The target is ribosome maturation factor RimM from a Thermotogota bacterium, a protein that assists assembly of the small ribosomal subunit.

Target sequence: MKVISEEYLVVGRIVKPHGLLGEVKAILPKNIAEIFTSFEEVIIATPAGREIMTTTAKRVRATPKGYLIAFEAISSIEEAERLRNTHIYVKKTSLPKLGEGEYYFFQILDSKVYDEDGEELGHVVDLIETGSNDVAVVRADGGEEKLVPLVKEYVVELNLSKRRIVVKKAAVV

Starting 69-residue minibinder: MTEKEIEKLARIFAIDWYKKMRLLNGSKTSVKSQWDKLSKEEKEEEKKIAKDLLKWYTDEEIEEMLKEK

The predicted pose of the binder on its target:
């Protein structure tokens, strides 16, 4: 099985078959489900990221506990049953745009981080949940890791397209 | 396969799922689900999911996962 490239991101998973004609119940974020039939390419893969198939969605319908999806390539309950608990991938570039100042974590991952004097501090390797703000884990060239809170007070620039973050020196913990 | 081994695999798969979904989090919200916060009922569901997922892995891959701390 083919390993899925980094151009793709997991956005959901298949829970179980629905009906006899190949529909599935899936877990998806609402903003992705709303445009799901517009994705030109949907990859169903193992949790290890190995492609099972590439297809498109014909229909998506909301339910109280998730979404019902009819995929073009899946037409029987037997096919749907085989796909139980597999993952759903789409291209990162096809994801819905977020509002001002909002980002997906994958957009911040690997961003280069500088202080306000232009000194490179390292790159983002992880985010830590705190309940109020994300804290970036920044790894320097020598392997040292520093914590940088991503709060407006400390962030001078957040440039997602250039993968560049500029912070005040006081932000480094 | 013992119950402890099934639970360990369930934890591995659940954490993998949580990490993947974190990549979609916006700046204001993060997915805070963690294995330790799951109820007993939720952990039993993750064990059922893990058993189903084994069909995608070789015996060698499963043994390697079980050696992880």
């Amino acid at each position: 099985m083919k390993v899925i490239s980094e151009e793709y991101l997991v956005v959901g998973r298949i829970v179980k078959p629905h009906g006899l004609l190949g529909e599935v119940k899936a877990i998806l974020p609402k903003n992705i489900a709303e445009i799901f039939t517009s994705f030109e390419e949907v990859i169903i893969a193992t949790p290890a990221g190995r492609e099972i198939m590439t297809t498109t969605a014909k229909r998506v319908r909301a339910t109280p506990k998730g979404y019902l999806i009819a995929f073009e390539a899946i037409s029987s309950i037997e096919e749907a049953e085989r796909l139980r608990n597999t993952h759903i991938y789409v291209k990162k570039t096809s994801l819905p745009k977020l509002g001002e100042g909002e980002y997906y974590f994958f957009q911040i991952l690997d961003s280069k981080v500088y202080d306000e004097d232009g000194e490179e501090l390292g790159h983002v390797v992880d985010l830590i949940e705190t309940g109020s703000n994300d804290v970036a884990v920044v790894r320097a060239d020598g392997g040292e890791e520093k914590l940088v809170p991503l709060v407006k007070e400390y962030v001078v620039e957040l440039n997602l397209s250039k993968r560049r973050i500029v912070v005040k020196k006081a932000a480094v913990v | 396969m013992t119950e402890k081994e099934i639970e360990k695999l369930a934890r591995i798969f659940a954490i993998d799922w949580y990490k993947k979904m974190r990549l979609l989090n916006g700046s204001k919200t993060s997915v805070k689900s963690q294995w330790d916060k799951l109820s007993k009922e939720e952990k039993e569901e993750e064990k059922k999911i893990a058993k189903d997922l084994l069909k995608w892995y070789t015996d060698e891959e499963i043994e390697e996962m079980l050696k992880e701390k």

The site runs from a largely hydrophobic patch around target L9, V11, P29 and Y104 to F106, across H87, to a more polar surface formed by T46 to R50 and R82 to T86. The binder's first helix covers the patch, and its third helix meets the polar surface. All effects on binding described here, like the structures, are computed rather than measured. Each candidate is built on and compared with the baseline, the best design so far, and mutations always refer to the binder.

The first candidate, E61W, leaves predicted binding about the same. In the fourth helix, a salt bridge to target R50 gives way to tryptophan packing against that arginine, apparently an even trade.

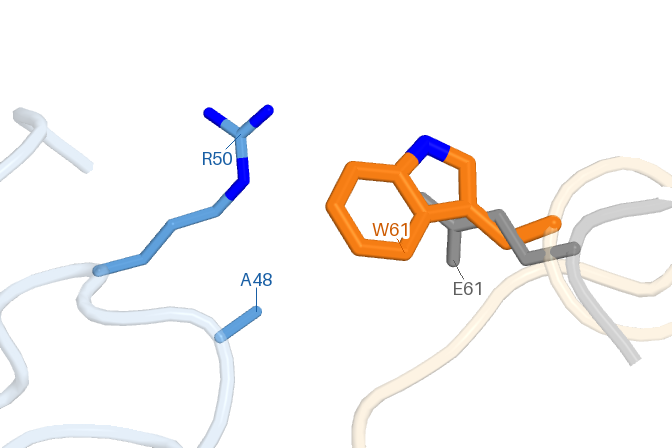
E61W beside target A48 and R50, with the old side chain gray, the new one orange and target residues blue. Only one of the repeated predictions is pictured each time, with dashes for its possible hydrogen bonds; the description keeps to bonds found in a majority of the models.

S27D/Y57F performs on a par with the baseline in silico. Binder loop residue 27 loses its packing and backbone hydrogen bond with target Y103, while F57 rests on target A48 as the tyrosine does. Neither that loop contact nor the tyrosine hydroxyl seems essential.

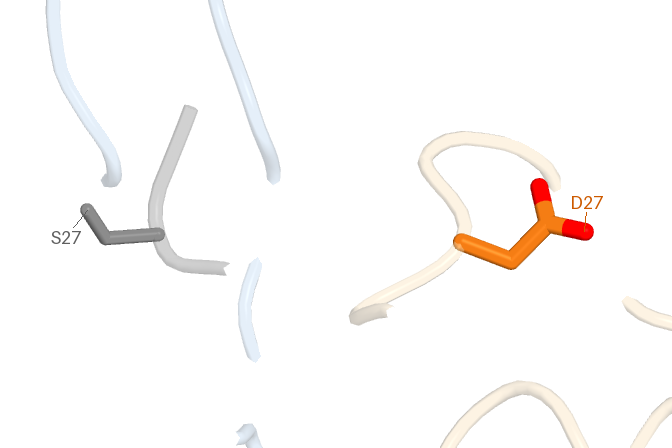
S27D, with the old binder laid onto the new pose and no target residue near enough to draw.

With I49Q, the calculation finds little change. The third-helix isoleucine lies against target N85, whereas glutamine only grazes target R13 and N85, suggesting that this packing contributes little.

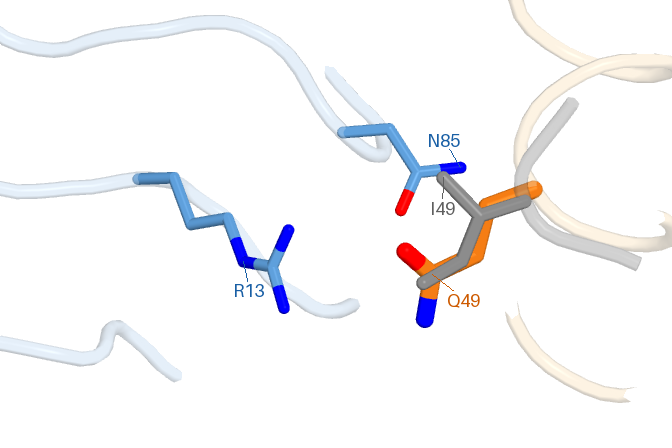
I49Q with target R13 and N85.

K20D/M21Q/E46D/I49R is predicted to weaken binding. Binder K20 hydrogen-bonds to target H87 and the P47 backbone, but the shorter aspartate retains only contact with target V10. Q21 exchanges packing on target V11 and P29 for a hydrogen bond to the V10 backbone, and binder R49 brings a positive charge near target R13. Position 46 has no stable contact either way. The pose shifts, and the blame cannot be assigned to one mutation.

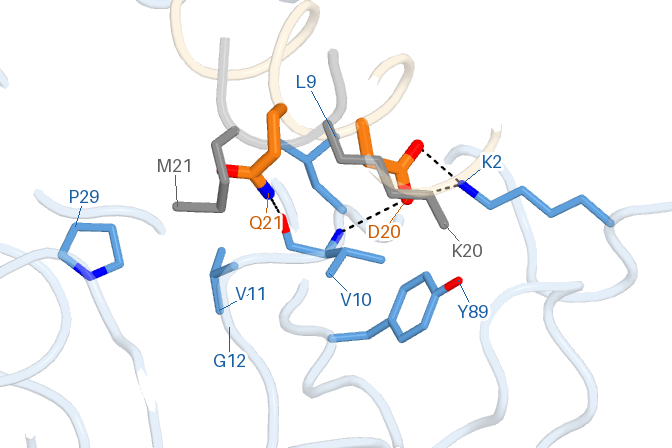
K20D and M21Q amid target residues including V10, V11 and P29.

K20E/L24F/S27L/K55R underperforms in silico. An acid at position 20 again removes the lysine's hydrogen bonds. F24 reaches target I32 but leaves V11 and L95, and binder L27 loses its hold on target Y103. Although R55 adds a hydrogen bond to the target R84 backbone, the new contacts of this shifted pose apparently fail to compensate.

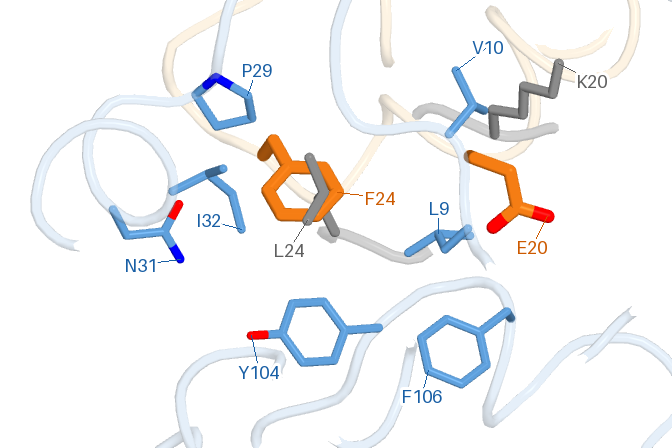
L24F and K20E near target L9, V10, P29, I32 and Y104, with the old binder laid onto the new pose.

L23E is neutral in the calculation. Glutamate keeps the contact with target L9 and the backbone hydrogen bond to F106, but gives up the bond to F105 and the packing on both phenylalanines. The contacts do not explain why a charge is tolerated on so hydrophobic a surface.

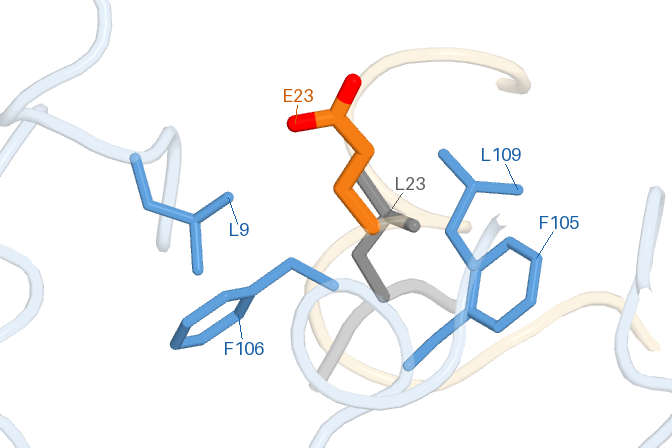
L23E with target L9, F105, F106 and L109.

Predicted binding holds steady with Y57H. The smaller ring only brushes target A48, so close packing from this loop position appears dispensable.

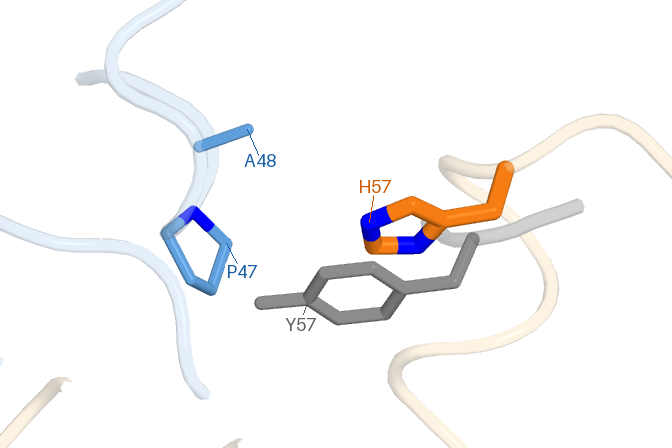
Y57H beside target P47 and A48.

D16R/L23W/I49Q/D52W produces a large predicted loss. The binder cannot be placed reliably, so its new contacts are unknown. In the baseline, binder L23 sits against target L9, F105 and F106, and binder D52 hydrogen-bonds to target N85. Tryptophan might crowd either site, but a role for D16R cannot be excluded; I49Q alone is neutral.

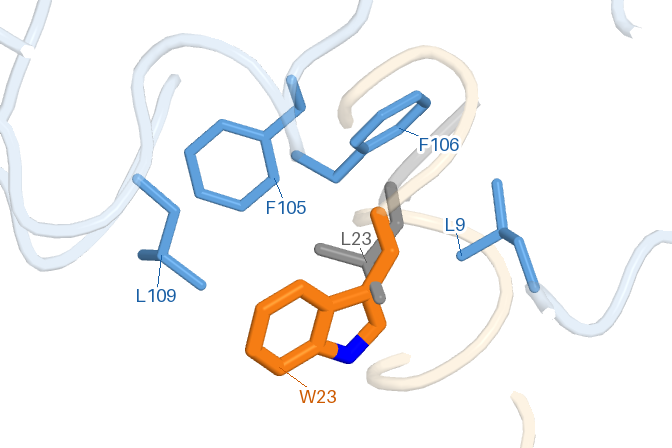
L23W with target L9, F105, F106 and L109.

The calculation strongly disfavors D16M/R22Y/L24A/S30G. Binder L24 reaches among target L9, V11, P29, L95 and Y104, while alanine touches only L9 and V10. Binder Y22 packs against target F105 and L127 but forfeits the salt bridge to D126. M16 gains packing on target P47 and A48, and G30 loses only a marginal contact. An underfilled hydrophobic patch and the missing charge pair are both plausible causes.

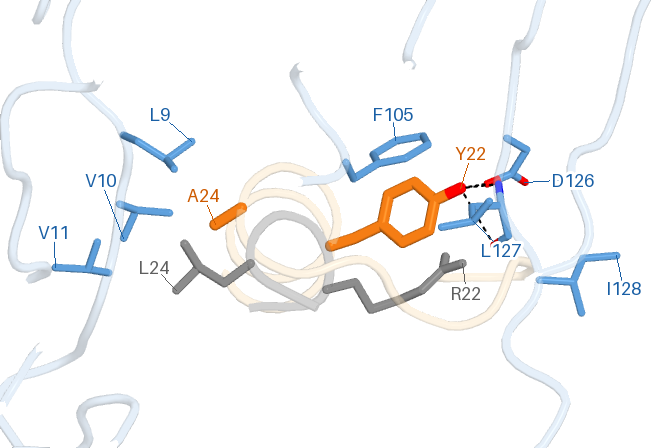
L24A and R22Y among target residues including L9, V10, F105, D126 and L127.

W56Y is predicted to boost binding and becomes the baseline. The third-helix tryptophan packs broadly, against target M1, T46, I52, R82 and T86. Tyrosine fits against target T46, P47 and T86 and hydrogen-bonds to the backbone of R82 and R84, although binder K55 loses its own bond to target R82. A ring tipped with a hydroxyl probably suits this surface because it supplies both packing and a partner for exposed backbone groups.

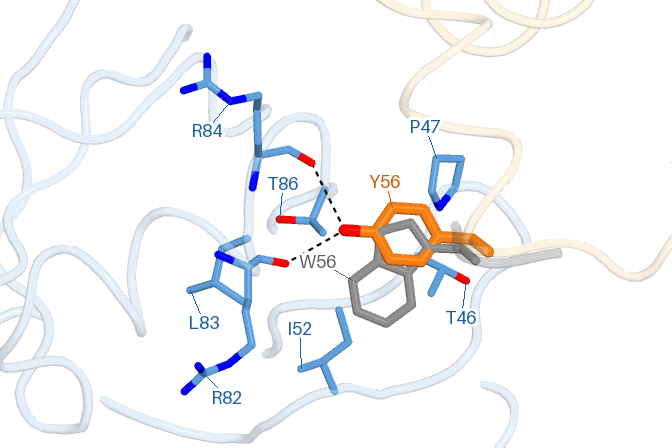
W56Y surrounded by target residues including T46, P47, R82, R84 and T86.

On this new baseline, N25L/K28R makes no appreciable difference in silico. In the loop after the first helix, L25 settles onto target P29. Position 28 loses a backbone hydrogen bond to target E129 as binder S27 gains packing there, and these changes may cancel.

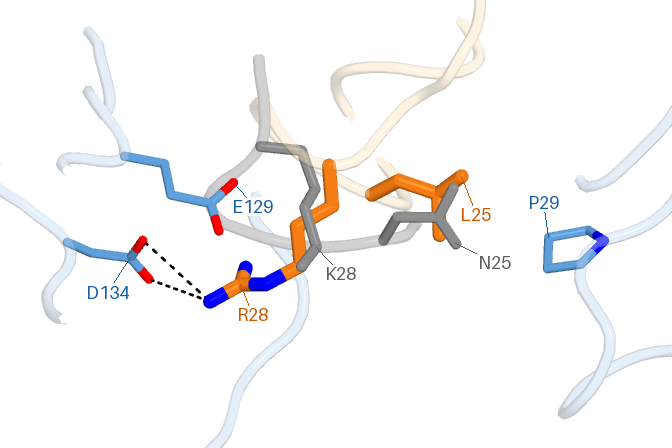
K28R and N25L with target P29, E129 and D134.

L23F/E61S is predicted to diminish binding sharply. F23 packs against target L109 in place of F106, with backbone hydrogen bonds to F105 and F106, while binder S61 loses the salt bridge to target R50. The ring may fit poorly, or R50 may need a partner, which the neutral E61W still provides. The two effects are not separated.

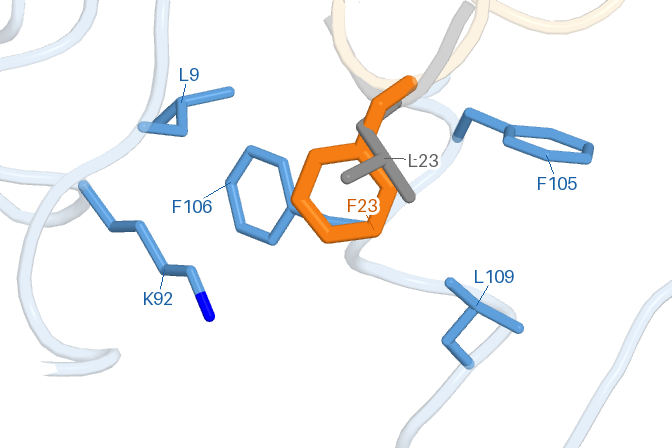
L23F with target L9, K92, F105, F106 and L109.

Y56H gives a predicted loss. Histidine retains packing on target T46, and its backbone bonds to target R50, but the packing on P47 and T86 and the bonds to the R82 and R84 backbone disappear. Farther away, binder L24 slips off target P29 and Y104. This single mutation supports the inference that tyrosine's reach and hydroxyl matter.

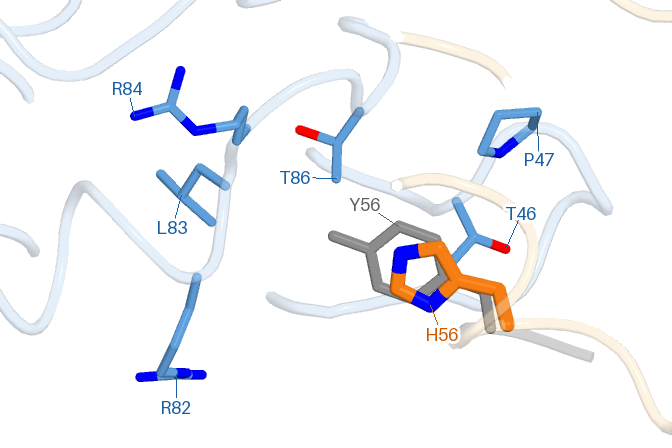
Y56H near target T46, P47, R82, R84 and T86.

M21F/L53K outperforms the baseline in silico, and both mutations are carried forward. F21 covers target V11 and P29 as methionine does, and binder K53 preserves the packing on target P47 and N85, presumably through its aliphatic stem. Binder Y57 gains contact with target P47, while binder K20 and L23 lose contacts with target H87 and F106, respectively. A rigid ring may fill the patch better, but neither mutation is tested alone.

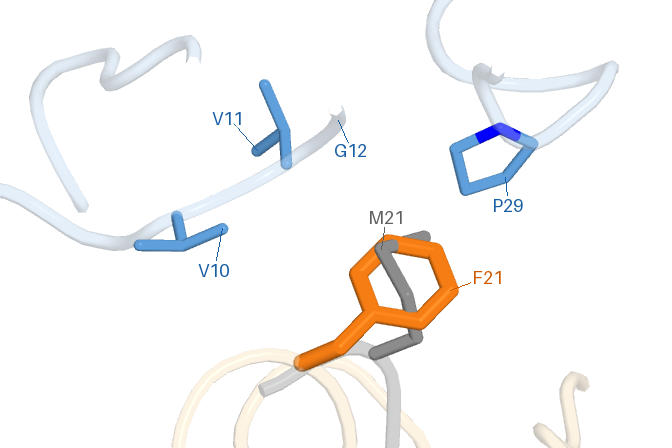
M21F with target V10, V11, G12 and P29.

I15L/I49T is neither favored nor disfavored by the calculation. Consistent with this, position 15 makes no lasting target contact, and position 49 only skims target N85 with either side chain.

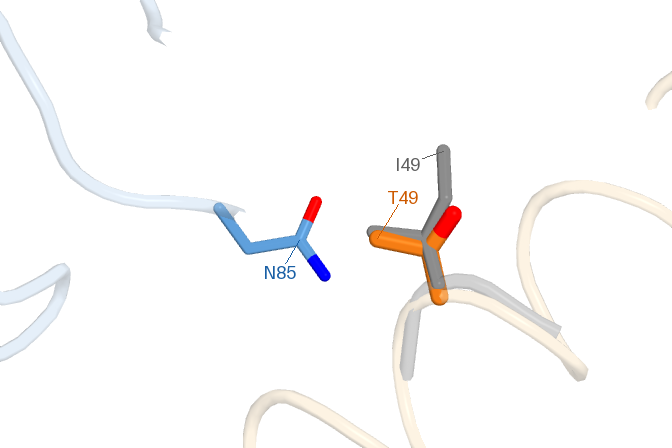
I49T beside target N85.

For L24Y/N25F, the predicted loss is large. Y24 keeps most of the leucine's neighbors and hydrogen-bonds to target N31, but leaves V11. Binder F25 leans on target P29, and binder L23 no longer packs against target F105. Two adjacent aromatic rings may be too bulky for the end of the first helix to seat well.

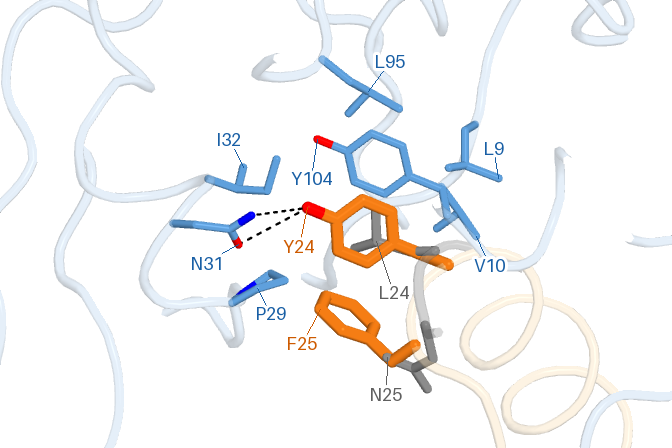
L24Y and N25F among target residues including L9, P29, N31, I32 and Y104.

E7D/I15L/I49T/D59E is predicted to strengthen binding and is retained. Positions 7, 15 and 59 have no persistent target contact, and T49 remains at the fringe of target N85. Elsewhere, binder S27 gains a backbone hydrogen bond with target L127, and binder L24 loses target V11. Since I15L/I49T alone is neutral, the acidic swaps or the full combination may act indirectly; the mutated residues' contacts offer no explanation.

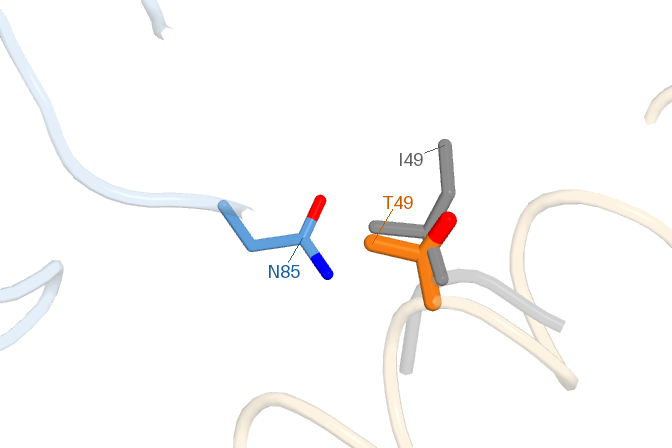
I49T next to target N85.

The best design overall is E7D/I15L/M21F/I49T/L53K/W56Y/D59E, which far outperforms the starting design in silico and has a confidently predicted interface.

Final sequence: MTEKEIDKLARIFALDWYKKFRLLNGSKTSVKSQWDKLSKEEKEEEKKTAKDKLKYYTEEEIEEMLKEK

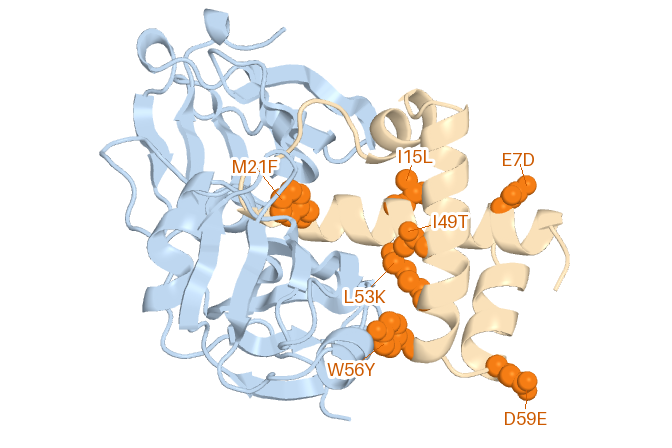
The whole final complex, with the target pale blue, the binder pale orange and side chains that differ from the start as orange spheres.

The predictions favor a first helix that presents a hydrophobic face: W17 over target V10, G12, R13 and H87; F21 on target V11 and P29; and leucines at 23 and 24 that pack around target L9 and Y104 to F106 while making backbone hydrogen bonds. Long basic side chains flank this face, with K20 bonding to the target P47 backbone and R22 pairing with target D126. On the polar surface, the clearest preference is for tyrosine at binder position 56, ahead of tryptophan or histidine. It is accompanied by D52 bonding to target N85, K53 and Y57 packing on target P47, and E61 pairing with target R50. Binder positions 49 and 57 tolerate several side chains. The calculation disfavors designs with an acid at 20, an aromatic ring at 23 or 24, or alanine at 24, although each of these cautions rests on candidates carrying several mutations.